Researcher: The target is a DUF1579 domain-containing protein from the Terrabacteria group.

Target sequence: MDQPTAEEALRRLEPLVGEWSLEASGPDGLPWPGNARATIEWHDSGAHLIERSTVDMPESPGGDGGDTAPPSSGNAISIMGCDAANDTYVRLHSDERGICRVYQMSIDEREWKLWREGEPFPQRFTATISEDGNTITGHWVHKTPDGQWETDIREVFRRVT

Starting nanobody: QLQLVESGGGLVQPGGSLRLSCAASGFYFEDFSGAWVRQPHGKGLEYIATINLFETITWYSDSVKGRFTISRDNAKNTLYLQMNSLKPEDTAMYYCAKTYDSEYYYFIYFYKGQGTQVTVSS

Predicted structure:
Amino acid sequence: MDQPTAEEALRRLEPLVGEWSLEASGPDGLPWPGNARATIEWHDSGAHLIERSTVDMPESPGGDGGDTAPPSSGNAISIMGCDAANDTYVRLHSDERGICRVYQMSIDEREWKLWREGEPFPQRFTATISEDGNTITGHWVHKTPDGQWETDIREVFRRVT
Amino acid sequence: QLQLVESGGGLVQPGGSLRLSCAASGFYFEDFSGAWVRQPHGKGLEYIATINLFETITWYSDSVKGRFTISRDNAKNTLYLQMNSLKPEDTAMYYCAKTYDSEYYYFIYFYKGQGTQVTVSS
């Protein structure tokens, strides 16, 4: 029994399914303003997850300097799936910045990990899933050009419903 | 250590031109959107231009559109702002910025450098 069935492999993705609110912070630990929301659901085929996300920033009232920012509402899509024969998982992330990245992934009831190795920009995400499945707490680290691993972002996902 | 260092500011007469540079180090510059922001004395920050990884998408505030051009040289880890037809109201401290590498909050900028002063006066 060296490999899961396709059904067993796909069921390991179930902890991610749902509607989530996201709180995030940089290395200083101070929460960023606004709210991110993500919906993770099965594609109609049942063969992979589709994530769609948005971020809503509070409107700034007009002040002495005005509110002259680029559009503050982002839209992104991610796809997560598996190769059951190799017991491997993948996440593709794409957004309007021109980012299109493929991460390797692992997932079970307790842990969710993402990584991208090799040049030019290796990254790792490690998160713990709460016992009731309603909170995911994690962080990203990345390797800088001088060879240091630095925490870039801390994230907490809270299930909305 | 992550650094953003602006240069190229100075005193210039109305109608003049300046080219600002931002040298980036301590991160993979080519993986991040870049921005120029400015802060007039006693006022809040104003975003003036942004550029994506591949220079295929730019944004300019209405106050600078047609006069300023943002560009980047990823081989040199450098962001540029060409400022033409300068006006007294362009007088400000100018900062470069980058986004966090977030899949969700990718319009949150951090690590402005010390800035470079641009003064437009006759």

Modeller: Every structure and change in binding described here is a prediction, and none is a measurement.

Researcher: Numbering each chain sequentially, what does the binder's Phe27 to Leu do in CDR1?

Modeller: The mutant is predicted to bind more weakly, so the starting design remains the current lead. Phe27 only grazes target Pro145, and the leucine mutant has no reliable bound model. So marginal a contact doesn't explain the loss.

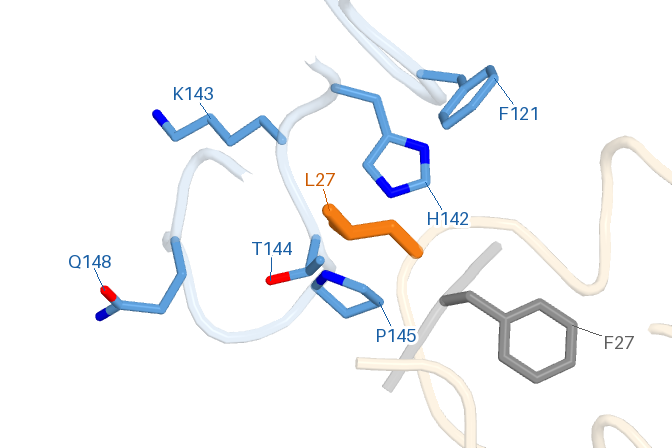
Phe27 to Leu is overlaid on the earlier pose, with the old side chain gray, the new one orange and target residues, including Phe121 and Pro145, blue. The close-ups each come from a single predicted structure, whose polar contacts are dashed; the text counts only contacts that most of the models share.

Researcher: What about Glu103 to Tyr, in CDR3?

Modeller: That is a predicted loss. Glu103 forms a salt bridge with target Arg91 and rests against target His93. The mutant's placement is uncertain, but a neutral, bulkier tyrosine cannot keep the charge pairing, which may account for the result.

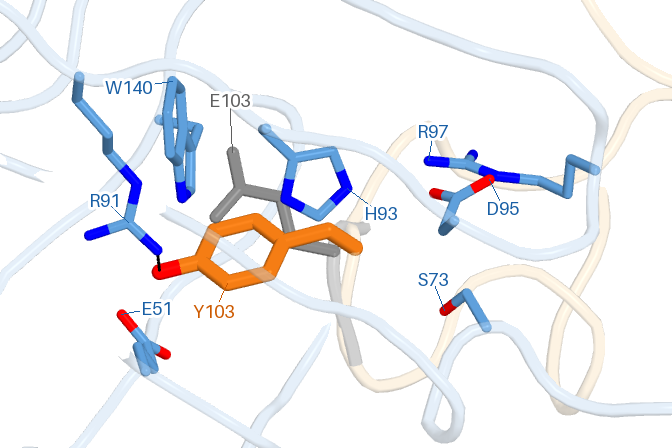
Glu103 to Tyr is shown with target Arg91, His93 and Trp140.

Researcher: And the neighbouring Tyr104 to Gly?

Modeller: The calculation disfavors it. Tyr104 lies against the target's strands at Leu22, Glu51, Ser53 and Phe157, and hydrogen bonds to Glu51. No dependable pose emerges with glycine, which has no side chain to cover that surface and may also loosen the loop.

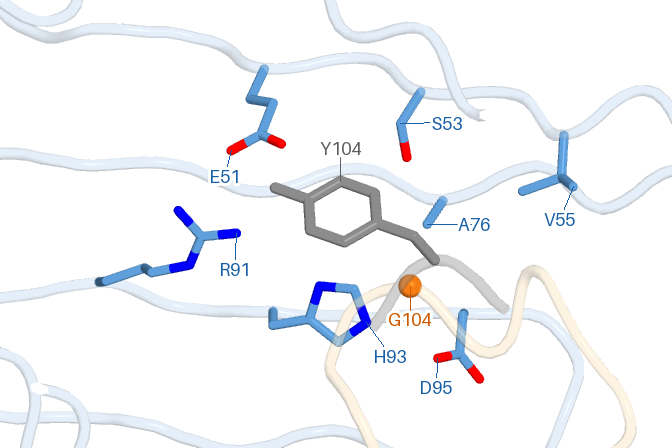
Tyr104 to Gly is overlaid on the earlier pose near target Glu51, Ser53 and Val55.

Researcher: How does Tyr28 to Val fare in CDR1?

Modeller: Predicted binding is about the same, and the current lead stays. Tyrosine contacts target Pro120 and Pro145, while valine reaches only Pro120. This suggests that the Pro145 contact contributes little.

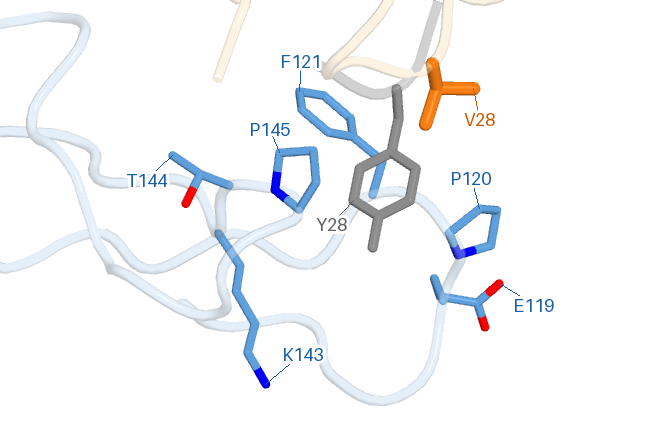
Tyr28 to Val appears beside target Pro120 and Pro145.

Researcher: What happens with Phe27 to Lys?

Modeller: It is inferior by the score, and its binding geometry is unresolved. Both an aliphatic and a charged replacement now fall short of a ring that hardly meets target Pro145. Perhaps the phenylalanine supports the shape of CDR1, though the contacts don't establish that.

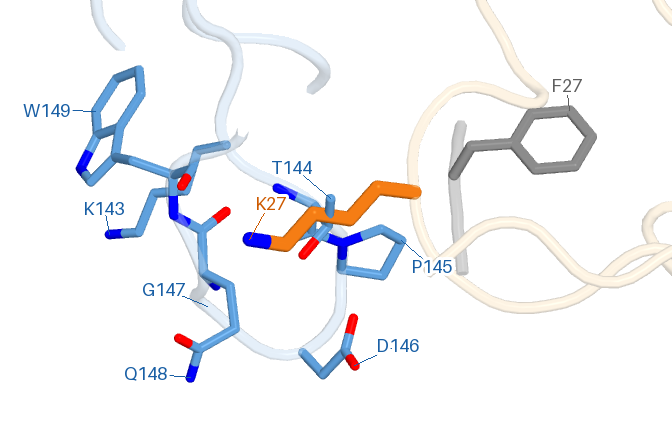
Phe27 to Lys is laid onto the earlier pose near target Pro145, Asp146 and Trp149.

Researcher: Back in CDR3, what does Tyr105 to Arg do?

Modeller: It is predicted to destabilize the complex. Tyr105 sits among target Leu22, Ala24, Trp32, Ala36 and Val55, and hydrogen bonds to the Leu22 backbone. The mutant can't be placed with confidence, but such a hydrophobic patch would probably accommodate a charge poorly.

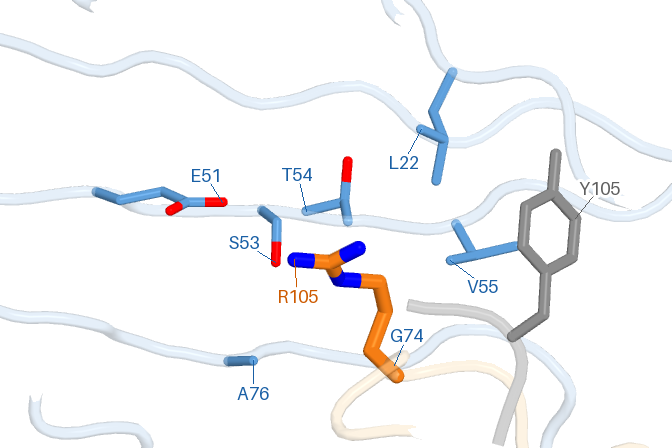
Tyr105 to Arg is overlaid on the earlier pose with target Leu22, Glu51 and Val55.

Researcher: And Ser102 to Gln, in the same loop?

Modeller: Weaker binding is predicted. Ser102 hydrogen bonds through its backbone to target Arg97, which glutamine could do too in principle. The longer side chain might crowd the loop, but without a trustworthy pose the cause stays open.

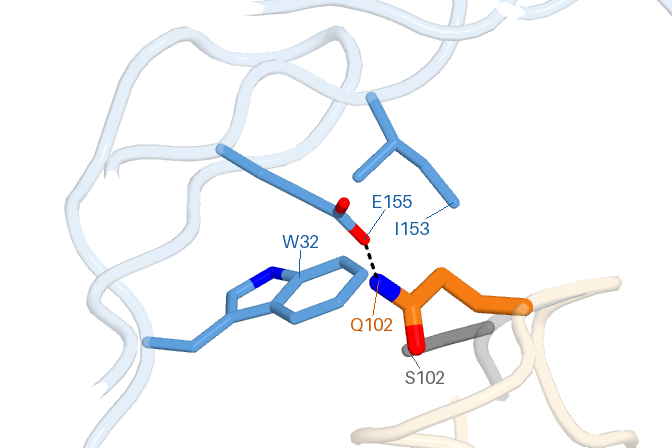
Ser102 to Gln is drawn with target Trp32, Ile153 and Glu155.

Researcher: What comes of Tyr28 to Leu?

Modeller: The calculation rates it about level with the current lead, so it isn't adopted. Leucine gives up tyrosine's contact with target Pro145 and only brushes Pro120. Close packing here seems dispensable.

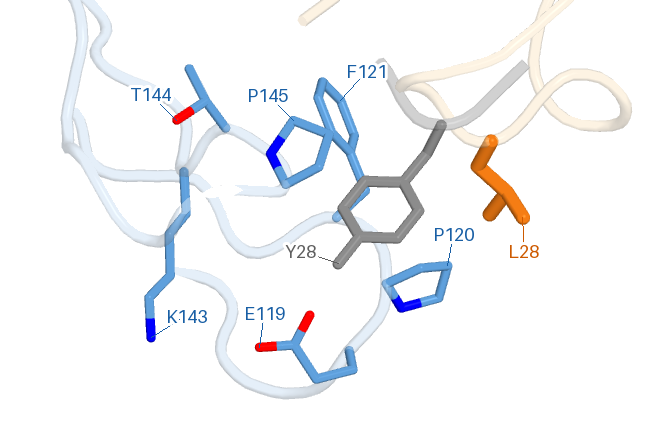
Tyr28 to Leu is shown near target Glu119, Pro120 and Pro145.

Researcher: And Tyr28 to Met?

Modeller: Predicted binding is again essentially unchanged, and tyrosine stays. Methionine keeps the contact with target Pro120 and loses Pro145. Branched, flexible and aromatic side chains all fare alike, so the position appears tolerant, at least of largely nonpolar residues.

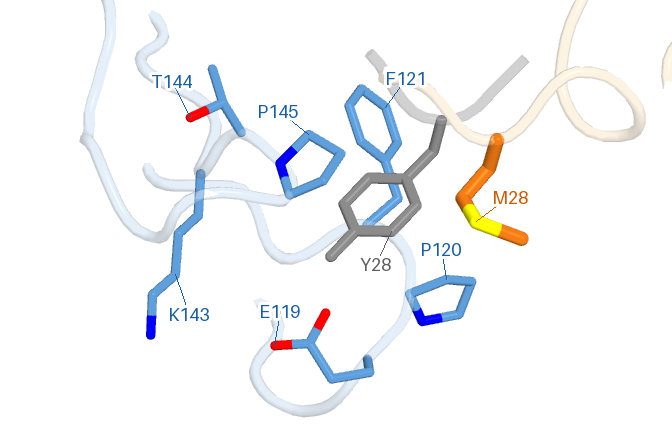
Tyr28 to Met appears with target Pro120, Phe121 and Pro145.

Researcher: How does Tyr104 to Asn compare?

Modeller: It gives a predicted loss. There is no reliable model of how this mutant sits. Asparagine can form hydrogen bonds, but it probably can't span target Leu22, Glu51, Ser53 and Phe157 as tyrosine does. A need for that broad ring would also fit the glycine result.

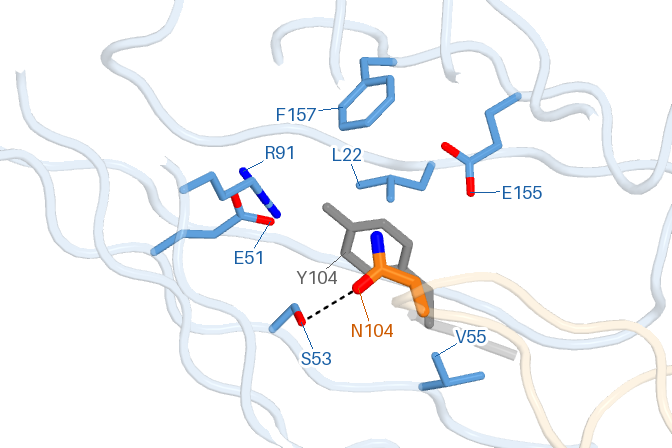
Tyr104 to Asn is drawn among target Leu22, Glu51, Ser53 and Phe157.

Researcher: What does Asp31 to Phe do in CDR1?

Modeller: This mutant is predicted to bind far more tightly and becomes the current lead. Aspartate only skims target Ile99 and Arg101, whereas phenylalanine settles against Pro120 and Phe121 in a target loop. Trading a little-used charge for a ring on a nonpolar surface plausibly drives the gain.

Other contacts shift too. Binder Tyr28 reaches target Thr144, and binder Asn52 hydrogen bonds to the backbone of target Arg97. In CDR3, Tyr106 takes over from Phe107 against target Ser73 but loses its hydrogen bond to target Glu96, while Asp101 leaves target Phe121.

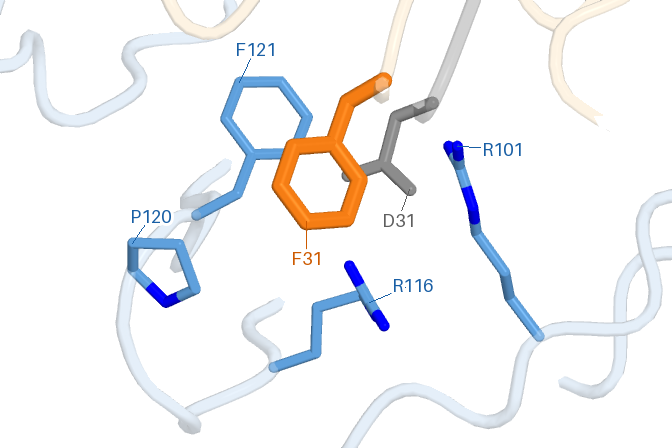
Asp31 to Phe is shown with target Arg101, Pro120 and Phe121.

Researcher: With Phe31 in place, what about Tyr109 to Ile in CDR3?

Modeller: It is superior by the score and is carried forward. Neither side chain has a consistent contact with the target. Elsewhere, binder Tyr104 gains a contact with target Glu155, and binder Trp59 loses one with target Thr68. An indirect effect on loop shape is possible, but the contacts offer no clear explanation.

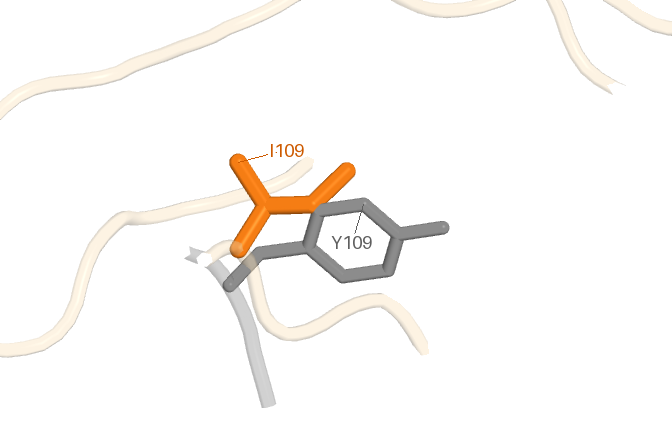
Tyr109 to Ile is shown with no target residue close enough to draw.

Researcher: What does Phe107 to Tyr do on that background?

Modeller: It is predicted to stabilize the complex, and it joins the current lead. Before the substitution, this CDR3 ring lies against target Pro70 and Pro71, and afterwards only against Pro71. Binder Asp101 also loses a salt bridge to target Arg97, and Tyr104 its contact with target Glu155. These losses don't explain the gain, although the added hydroxyl might suit a partly exposed site.

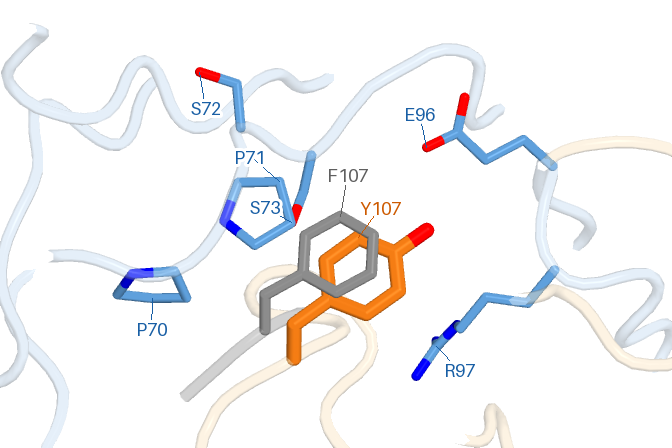
Phe107 to Tyr appears beside target Pro70, Pro71 and Glu96.

Researcher: And Glu55 to Gly, in CDR2?

Modeller: There is no appreciable predicted change, so Glu55 stays. Neither residue steadily engages the target, which may be why the side chain is expendable. Binder Phe31 regains a contact with target Phe121 that the current lead lacks, without evident benefit.

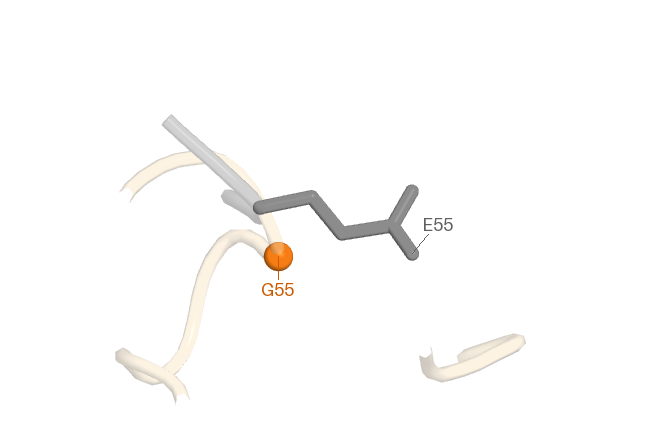
Glu55 to Gly is shown with the old binder laid onto the new pose and no target residue near enough to draw.

Researcher: How does Tyr104 to Asn fare in the current lead?

Modeller: It is predicted to bind far more weakly and is dropped. Asparagine still touches target Leu22 and hydrogen bonds to Ser53. However, it loses tyrosine's packing against target Glu51, Ser53 and Phe157, the hydrogen bond to Glu51 and a backbone hydrogen bond to Ser73.

The binder's framework residues Leu45 and Glu46 also lose their contacts with the target loop at Asp67 and Thr68. New contacts from binder Tyr28, Phe31 and Asn52 apparently don't compensate. As before, the likeliest reading is that this site needs a large ring.

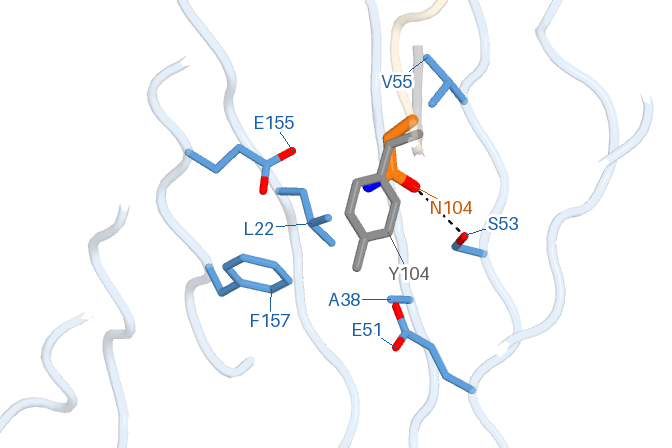
Tyr104 to Asn is drawn with target Leu22, Glu51, Ser53, Glu155 and Phe157.

Researcher: What about Ile57 to Lys, in CDR2?

Modeller: It is disfavored by the calculation, so isoleucine stays. Ile57 rests against target Glu96, and lysine turns that contact into a salt bridge. Binder Tyr28, Phe31 and Trp59 gain contacts with target Thr144, Phe121 and Pro70 respectively, but binder Leu45 and Glu46 again let go of target Asp67 and Thr68. The charge pair may not repay the cost of desolvation and the lost backbone hydrogen bonds.

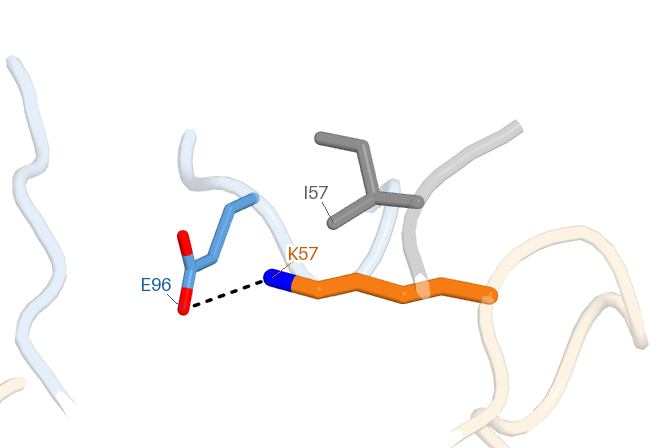
Ile57 to Lys is shown beside target Glu96.

Researcher: Which design comes out best overall?

Modeller: The one combining Asp31 to Phe, Tyr109 to Ile and Phe107 to Tyr, which is predicted to bind far more tightly than the start and has a confidently modelled interface.

Final sequence: QLQLVESGGGLVQPGGSLRLSCAASGFYFEFFSGAWVRQPHGKGLEYIATINLFETITWYSDSVKGRFTISRDNAKNTLYLQMNSLKPEDTAMYYCAKTYDSEYYYYIIFYKGQGTQVTVSS

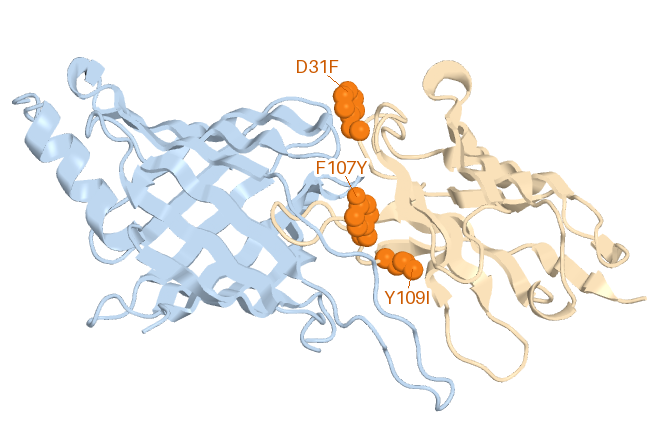
The whole final complex shows the target in pale blue and the binder in pale orange, with Phe31, Tyr107 and Ile109 as orange spheres.

Researcher: What does this target want from a binder?

Modeller: The predictions favor a CDR3 that covers the target's strands with aromatic rings and pairs acids with its arginines. Binder Tyr104 covers target Leu22 and Phe157 while hydrogen bonding to Glu51, and binder Tyr105 fills the hydrophobic patch around target Trp32 and Val55. Binder Glu103 pairs with target Arg91, as Asp101 does with target Arg101, though no mutant tests the latter.

Around that core, they favor phenylalanine at binder position 31 against target Pro120, tyrosine at 107 against target Pro71 and, for unclear reasons, isoleucine at 109 and phenylalanine at 27. Framework hydrogen bonds to target Asp67 and Thr68 may also be worth preserving. Binder positions 28 and 55 tolerate the substitutions tried.

The calculation argues against shrinking Tyr104, putting arginine at 105, replacing the acid at 103 with tyrosine or lengthening Ser102 to glutamine. It also disfavors lysine at 57, where a new salt bridge still comes with weaker predicted binding.